# Reading a nanobody interface with a RelE/ParE family toxin

The target was a type II toxin-antitoxin system RelE/ParE family toxin from Halobacteria.

Target sequence: MAYTISFAGGVEEAFETLDTEAASKVEKKLERVANDEWRTPYDWGYSAWAGQAGGKFNWGSYRVFADIDVDTNEIIVHEARHRENLYR

Starting nanobody: EVQLVESGGGLVQPGGSLTLSCAASGFTVSDYFIAWYRQAPGKKRELVAGIFSSGFLAYMDSVKGRFTISRDNAKNSVYLQMNSLRAEDTAVYYCARAPVFSFRAKDYDHWGQGTLVTVSS

The predicted pose of the binder on its target:
Amino acid sequence: MAYTISFAGGVEEAFETLDTEAASKVEKKLERVANDEWRTPYDWGYSAWAGQAGGKFNWGSYRVFADIDVDTNEIIVHEARHRENLYR
Amino acid sequence: EVQLVESGGGLVQPGGSLTLSCAASGFTVSDYFIAWYRQAPGKKRELVAGIFSSGFLAYMDSVKGRFTISRDNAKNSVYLQMNSLRAEDTAVYYCARAPVFSFRAKDYDHWGQGTLVTVSS
Repeated sequence: MAYTISFAGGVEEAFETLDTEAASKVEKKLERVANDEWRTPYDWGYSAWAGQAGGKFNWGSYRVFADIDVDTNEIIVHEARHRENLYR
Repeated sequence: EVQLVESGGGLVQPGGSLTLSCAASGFTVSDYFIAWYRQAPGKKRELVAGIFSSGFLAYMDSVKGRFTISRDNAKNSVYLQMNSLRAEDTAVYYCARAPVFSFRAKDYDHWGQGTLVTVSS
């Protein structure tokens, strides 16, 4: 099932803090996830809390914070961070 | 020579509608990610909507449900249908292309000159 990518305010700034190669890898993988007719975002490593709209993709050294709306087939991207930048 | 030319901007009342066009030359629009950006006075340029080479769509959440991006490959053009316009949609709207999808304006290698949309009573 194909998904539309939506994005919240501040997403551009979050992606600007990544180095260019990292940002490009995440963006390319978002495109692949959204375009996959057979798999869902959950098949691509999405983790969400039960009963919560929020969650994240775990993609190697990066986490991509997003909401998945299965009723509208949307991936709502908020932010991406390197795993080291998640914990102080 | 790669060119993107926007048209369709103008003055419109709140709640009104407007269709922007982006005519491309020197490349095939379906080979690239094509985006609409906008820039309001005193603000950074922001991504509004985009269409993937595959035909899949991306939208800023504040325009979702009001704006629709589309592509006509025969005319080598991309459109932005804007409905239910609000004062905060007032901006210069730019068409831009990138080799692949990006949230970052610096990754877009060609930009049009822009078309002004004013939403005012």

The site spanned a strand edge and a neighboring helical surface. Binder Leu57, Tyr59 and Asp61, in and just after the CDR2 loop, made backbone hydrogen bonds with target Ile5 and Phe7. The binder's CDR3 loop lay against the helices, where hydrophobic target residues such as Val11, Phe15 and Leu30 mixed with the acidic Glu12, Glu16 and Glu27.

All structures and binding effects here were computed, and none was measured. Each candidate was built from the best design so far, called the reference, and compared with it. Replacements always refer to the binder, and numbering runs sequentially along each chain rather than following an antibody scheme.

## 1. Phe103His

In CDR3, Phe103 nestled among target Phe7, Val11, Phe15, Leu30 and Val77, its backbone hydrogen-bonded to Glu27. Histidine brought a large predicted loss. No reliable binding geometry emerged; a smaller, polar ring probably suited this hydrophobic pocket poorly.

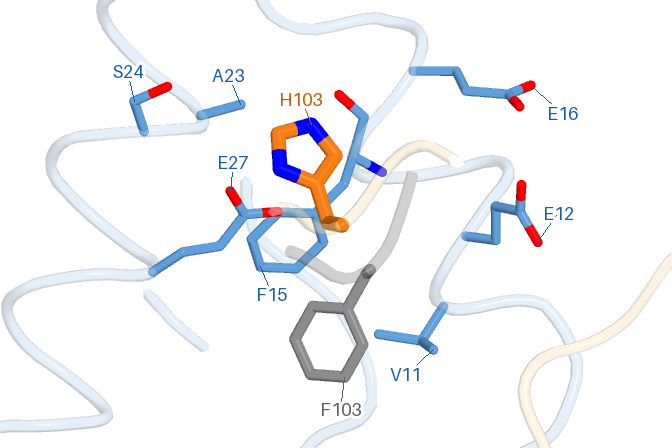
Phe103His is overlaid on the reference pose, with the old side chain gray, the new one orange, and target residues including Val11 and Phe15 blue. Only one of the repeated predictions is pictured each time, with dashes for its possible hydrogen bonds; the discussion ignores those that don't recur across predictions.

## 2. Phe52Tyr, Ser54Phe and Phe56His

In CDR2, Phe52 touched target Ile5 and Glu31, Ser54 grazed target Asn35, and Phe56 met target Ala2 and Asn35. The combination was computed to be unfavorable. Its placement was uncertain, and the effects of more polar rings and added bulk could not be separated.

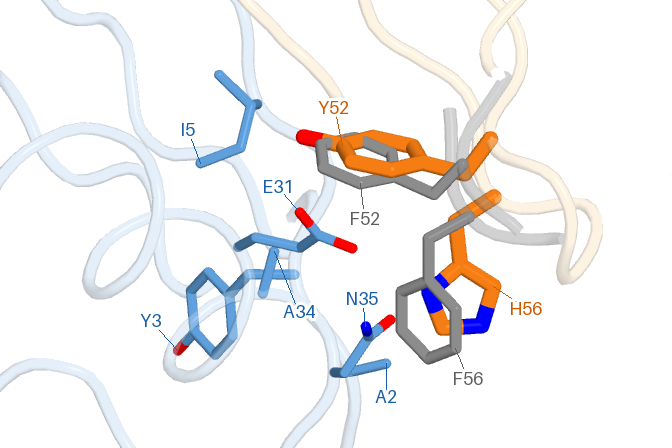
Phe56His and Phe52Tyr appear near target Ile5, Glu31 and Asn35.

## 3. Phe103Tyr

This replacement added a hydroxyl to the ring lying against target Phe7, Val11 and Phe15. The modelled interface deteriorated sharply, leaving no dependable pose. The pocket may have offered the hydroxyl neither room nor a hydrogen-bond partner.

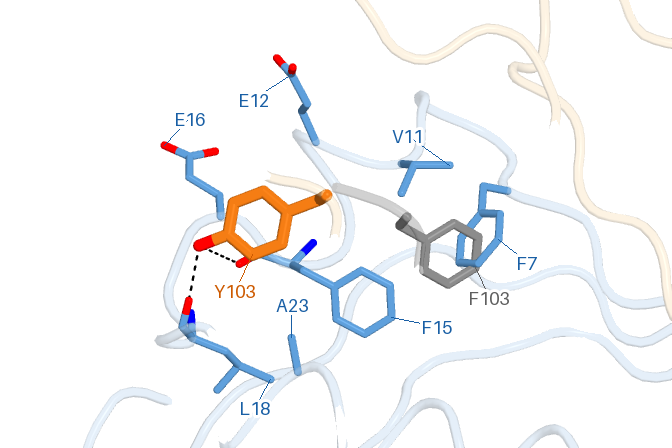
Phe103Tyr is shown with target Phe7, Val11 and Phe15.

## 4. Arg104Tyr

Arg104 in CDR3 lay along target Phe15, Glu16 and Ala23, hydrogen-bonded to Ser24 and formed a salt bridge with Glu27. Tyrosine was predicted to be damaging. The new contacts were unresolved, but losing a positive charge beside an acidic surface was a likely cost.

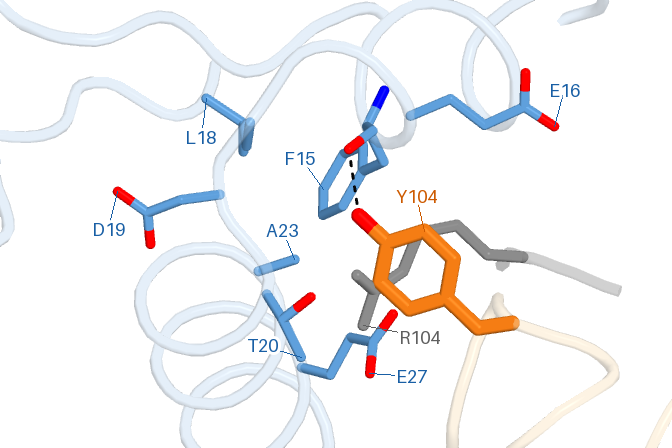
Arg104Tyr appears beside target Phe15, Ala23 and Glu27.

## 5. Ala58Leu, Ser102Pro and Arg104Ser

Ala58 in CDR2 rested on target Ile5, while Ser102 in CDR3 brushed target Glu27, the salt-bridge partner of binder Arg104. A large predicted loss followed, without a trustworthy structure. Crowding at the strand, proline's backbone constraint and the missing charge could each have contributed.

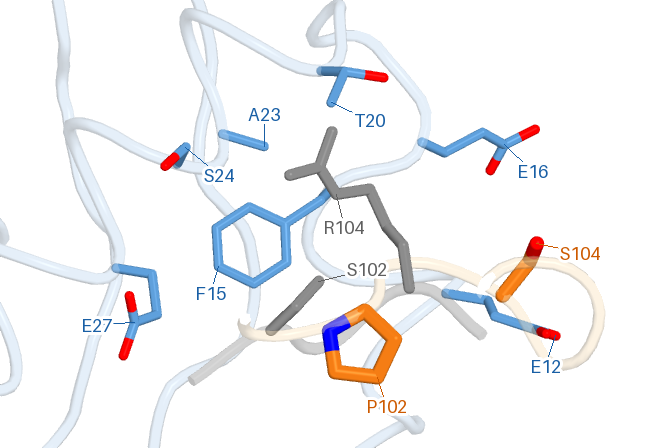
Arg104Ser and Ser102Pro are drawn with target Phe15, Ser24 and Glu27.

## 6. Leu57Ile, Ser102Lys and Arg104Gly

Leu57 paired through its backbone with target Ile5; Ser102 and Arg104 both reached target Glu27. These replacements were computed to be unfavorable, and the binder could not be placed with confidence. The new lysine apparently did not make up for the accompanying changes.

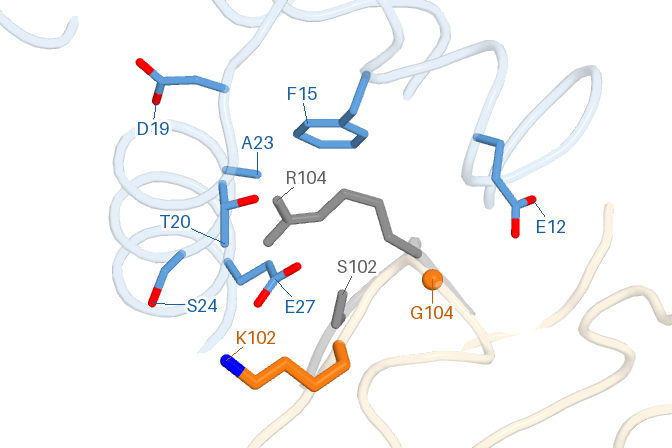
Arg104Gly and Ser102Lys appear near target Ala23, Ser24 and Glu27.

## 7. Ser102Tyr, Phe103Tyr and Arg104Lys

All three original residues bordered target Glu27, and the latter two also touched target Phe15. The candidate was predicted to be severely damaged, with no clear binding mode. Phe103Tyr had been very costly alone, so this said little about lysine as a substitute for arginine.

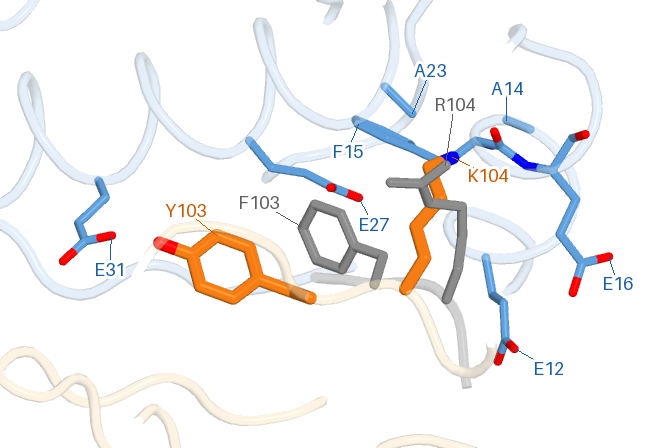
Phe103Tyr and Arg104Lys are overlaid on the reference pose near target Phe15 and Glu27.

## 8. Ala58Gly, Phe103Asn and Arg104Asn

Ala58 contacted target Ile5, Phe103 filled the hydrophobic pocket, and Arg104 paired with target Glu27. The modelled interface deteriorated greatly. No pose was convincing, plausibly because two short, neutral amides supplied neither the ring's bulk nor arginine's charge.

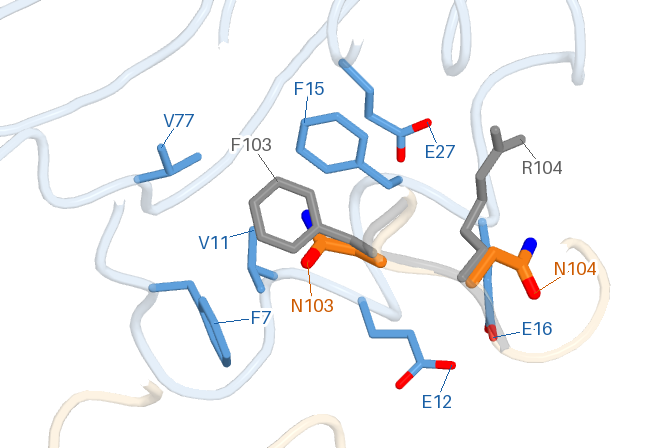
Phe103Asn and Arg104Asn are superimposed on the reference pose beside target Phe7, Phe15 and Glu27.

## 9. Phe52Tyr, Phe56Tyr and Ala105Tyr

The two phenylalanines together covered target Ala2, Ile5, Glu31 and Asn35, while the backbone of Ala105 in CDR3 bonded to target Glu12. Three tyrosines were computed to be strongly unfavorable. Without a reliable structure, the cause remained open.

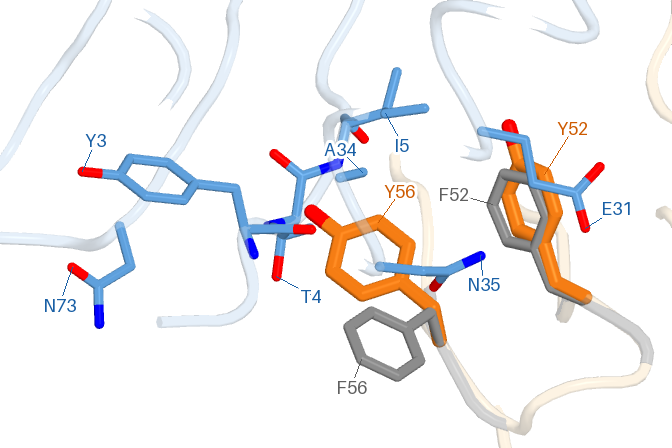
Phe56Tyr and Phe52Tyr are laid onto the reference pose near target Ile5, Glu31 and Asn35.

## 10. Phe56Tyr, Ala58Tyr and Arg104Tyr

Phe56 touched target Ala2 and Asn35, Ala58 met target Ile5, and Arg104 engaged target Glu27. The predicted loss was large and the geometry uncertain. Arg104Tyr alone had cost less, suggesting a further penalty from one or both CDR2 replacements.

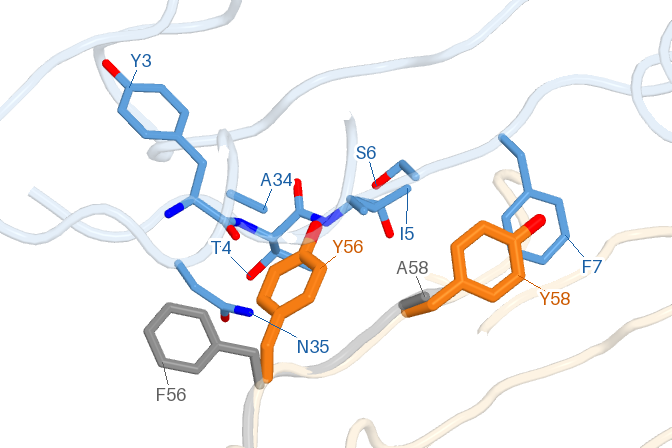
Phe56Tyr and Ala58Tyr are overlaid on the reference pose beside target Ile5, Phe7 and Asn35.

## 11. Ala58Asp

Alanine's methyl group sat against target Ile5, between binder residues that paired with the strand. Aspartate was predicted to be highly damaging. No firm pose resulted, perhaps because a carboxylate pays heavily for shedding water beside a hydrophobic side chain.

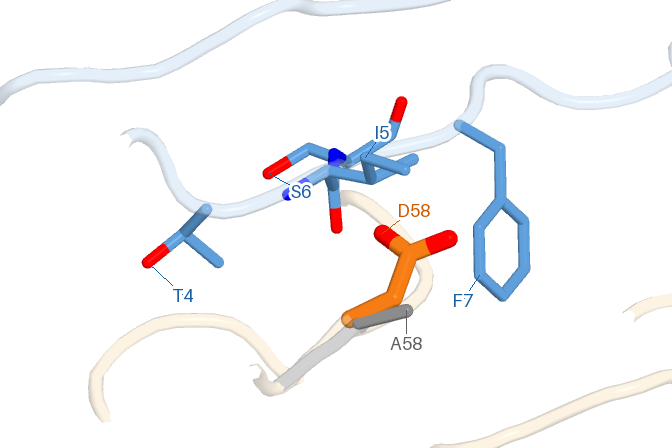
Ala58Asp is superimposed on the reference pose near target Ile5, Ser6 and Phe7.

## 12. Phe101Arg

Phe101 in CDR3 leaned on target Ile5 and Glu27. With arginine, the modelled interface deteriorated severely and its geometry became unreliable. Despite the nearby acid, this position seemed to need a broad nonpolar surface more than a positive charge.

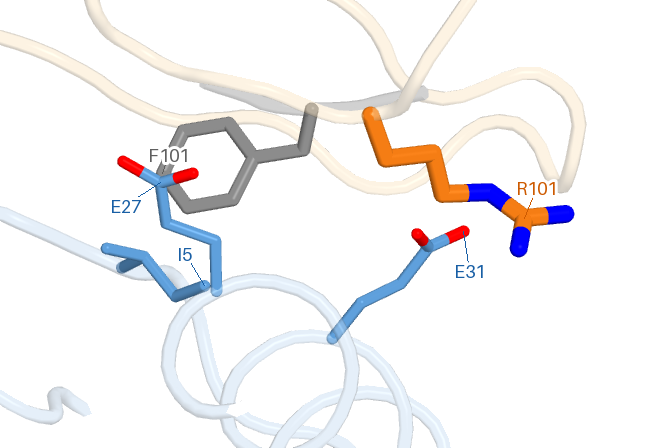
Phe101Arg is laid onto the reference pose with target Ile5, Glu27 and Glu31.

## 13. Phe52Arg

Phe52 in CDR2 leaned on target Ile5 and Glu31. Arginine produced a large predicted gain, and this candidate became the reference.

Arg52 formed a salt bridge with target Glu31, probably suiting that acid better than a nonpolar ring had. Neighboring contacts shifted too: binder Phe56 exchanged target Ala2 for Ile5 and Glu31, and binder Phe101 exchanged target Ile5 for Glu31. Removing the ring may therefore also have let its neighbors settle more favorably.

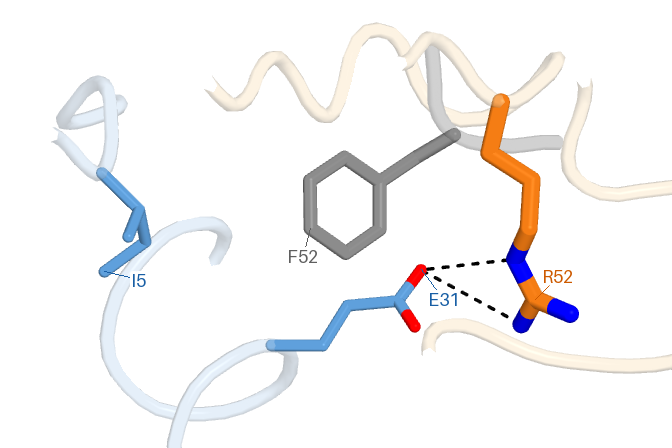
Phe52Arg is shown with target Ile5 and Glu31.

## 14. Leu57His, Phe101Ala and Arg104Phe

With Arg52 carried forward, Leu57 still paired with target Ile5, Phe101 touched target Glu27 and Glu31, and Arg104 bridged to target Glu27. The combination was computed to be very unfavorable. Its contacts could not be established, though removing both a packing ring and a charge from CDR3 was a plausible cause.

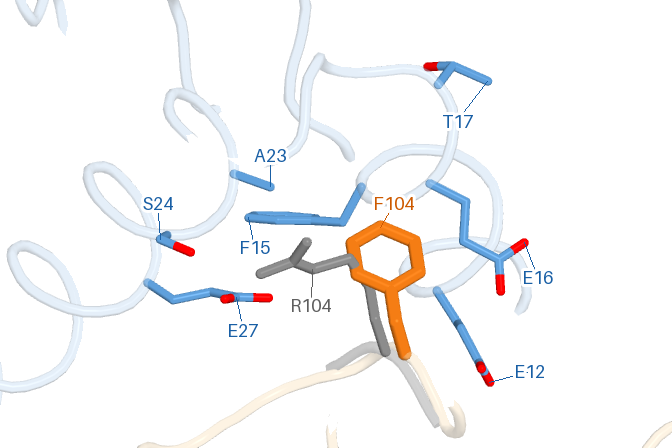
Arg104Phe is overlaid on the reference pose near target Phe15, Glu16 and Glu27.

## 15. Phe101Leu

The ring of Phe101 lay across target Glu27 and Glu31. Leucine gave a large predicted loss and no dependable pose. Together with Phe101Arg, this suggested that the ring's size and flat shape mattered beyond its hydrophobicity.

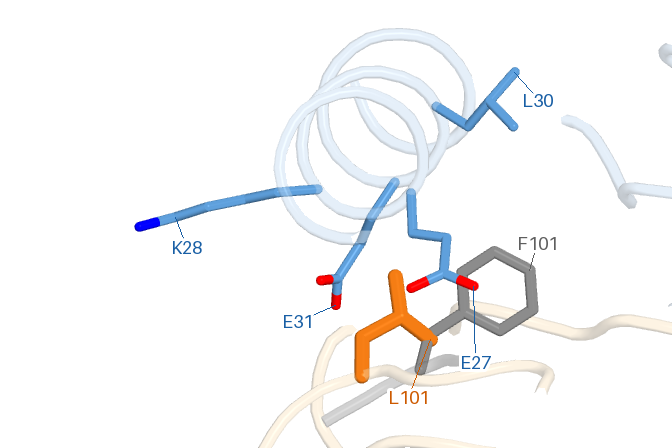
Phe101Leu appears beside target Glu27, Leu30 and Glu31.

## 16. Phe56Val

In the reference, Phe56 covered target Ile5, Glu31, Ala34 and Asn35. Valine was predicted to be strongly damaging, and the binder's position was unresolved. In these surroundings, the shorter side chain may have been unable to sit closely against the target.

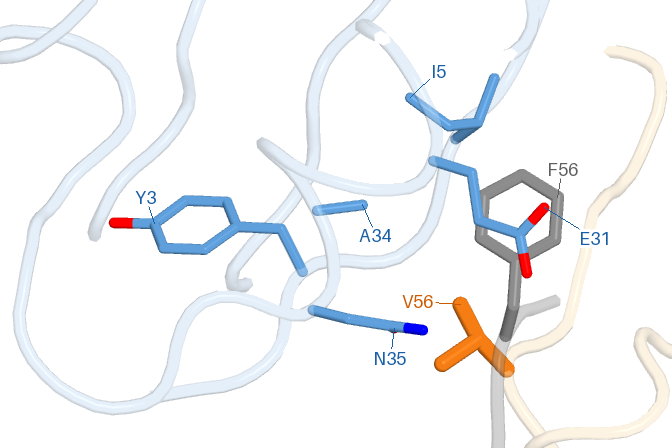
Phe56Val is superimposed on the reference pose near target Ile5, Ala34 and Asn35.

## 17. Phe103Val

Phe103 still contacted target Phe7, Val11, Phe15 and Leu30. The modelled interface deteriorated steeply with valine, and no credible pose remained. Valine was nonpolar but probably too short to fill the pocket.

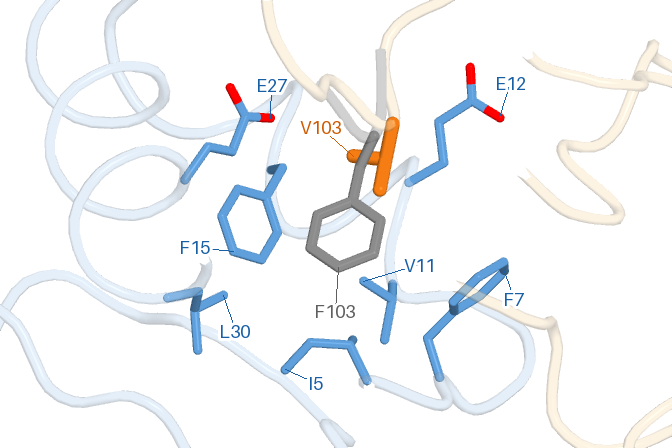
Phe103Val is laid onto the reference pose among target Phe7, Phe15 and Leu30.

## 18. Arg52Ala, Phe56Val and Val100His

Arg52 bridged to target Glu31, Phe56 covered target Ile5, Glu31, Ala34 and Asn35, and Val100 in CDR3 had no consistent target contact. Together the replacements were computed to be favorable, and all three passed into the new reference.

Ala52 rested against target Glu31 without a salt bridge, and Val56 kept the ring's partners. His100 touched target Ser24 and Lys28, hydrogen-bonding to the serine. Binder Phe101 gained target Ile5 and Leu30, while binder Ser54 lost a hydrogen bond to target Asn35.

Phe56Val had been very costly alone, so its effect evidently depended on context. Two small CDR2 side chains may have allowed a closer fit while histidine extended the interface, but no single replacement could be credited.

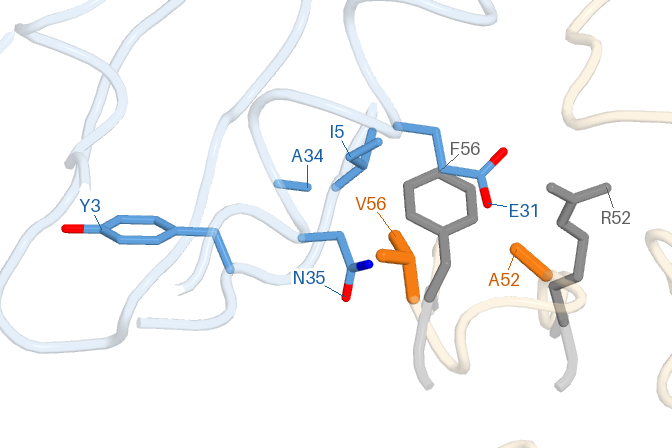
Phe56Val and Arg52Ala are drawn with target Ile5, Glu31, Ala34 and Asn35.

## 19. Leu57His, Tyr59Met and Arg104Trp

Leu57 and Tyr59 paired with the target strand, the tyrosine also touching target Thr4, while Arg104 met target Phe15, Glu16, Ala23 and Glu27. The predicted loss was large, so the reference stood.

Strand pairing survived, and His57 took over the contact with target Thr4. Trp104 lost target Glu16 and offered Glu27 a hydrogen bond in place of the salt bridge. Binder Ala52, Met60 and His100 each lost packing, although Phe103 gained some against target Glu27. The missing charge probably contributed, but its effect was not isolated.

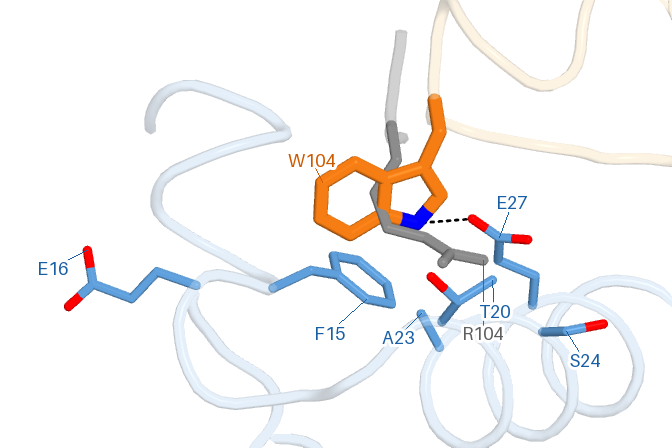
Arg104Trp appears with target Phe15, Ala23 and Glu27.

## What the predictions favor

Candidate 18 was the best overall, with a large predicted gain over the start. Its net replacements were Phe52Ala, Phe56Val and Val100His.

Final nanobody: EVQLVESGGGLVQPGGSLTLSCAASGFTVSDYFIAWYRQAPGKKRELVAGIASSGVLAYMDSVKGRFTISRDNAKNSVYLQMNSLRAEDTAVYYCARAPHFSFRAKDYDHWGQGTLVTVSS

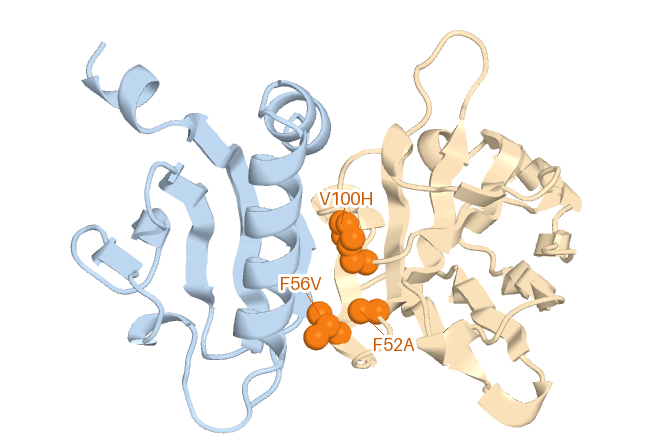
The whole final complex shows the target in pale blue, the binder in pale orange, and side chains differing from the start as orange spheres.

The predictions favor a binder that pairs with the target strand through the backbones of residues 57, 59 and 61. Small, neutral Ala58 is worth keeping: aspartate alone was strongly unfavorable. In the final model, framework Leu47 and Met60 supported this region against target Phe7, while binder Lys44 and Lys64 formed salt bridges with target Glu13 and Glu74, respectively.

In CDR3, they favor phenylalanine at both 101 and 103, with Arg104 supplying reach and positive charge toward target Glu27. Smaller or more polar substitutes for those rings are best avoided, as is removing that charge.

Near target Glu31, they favor moving away from an aromatic residue at binder position 52. Arginine did well beside Phe56, and Ala52, Val56 and His100 together were predicted to do better still. Those three are best treated as a set, since Val56 without the other two brought a large predicted loss.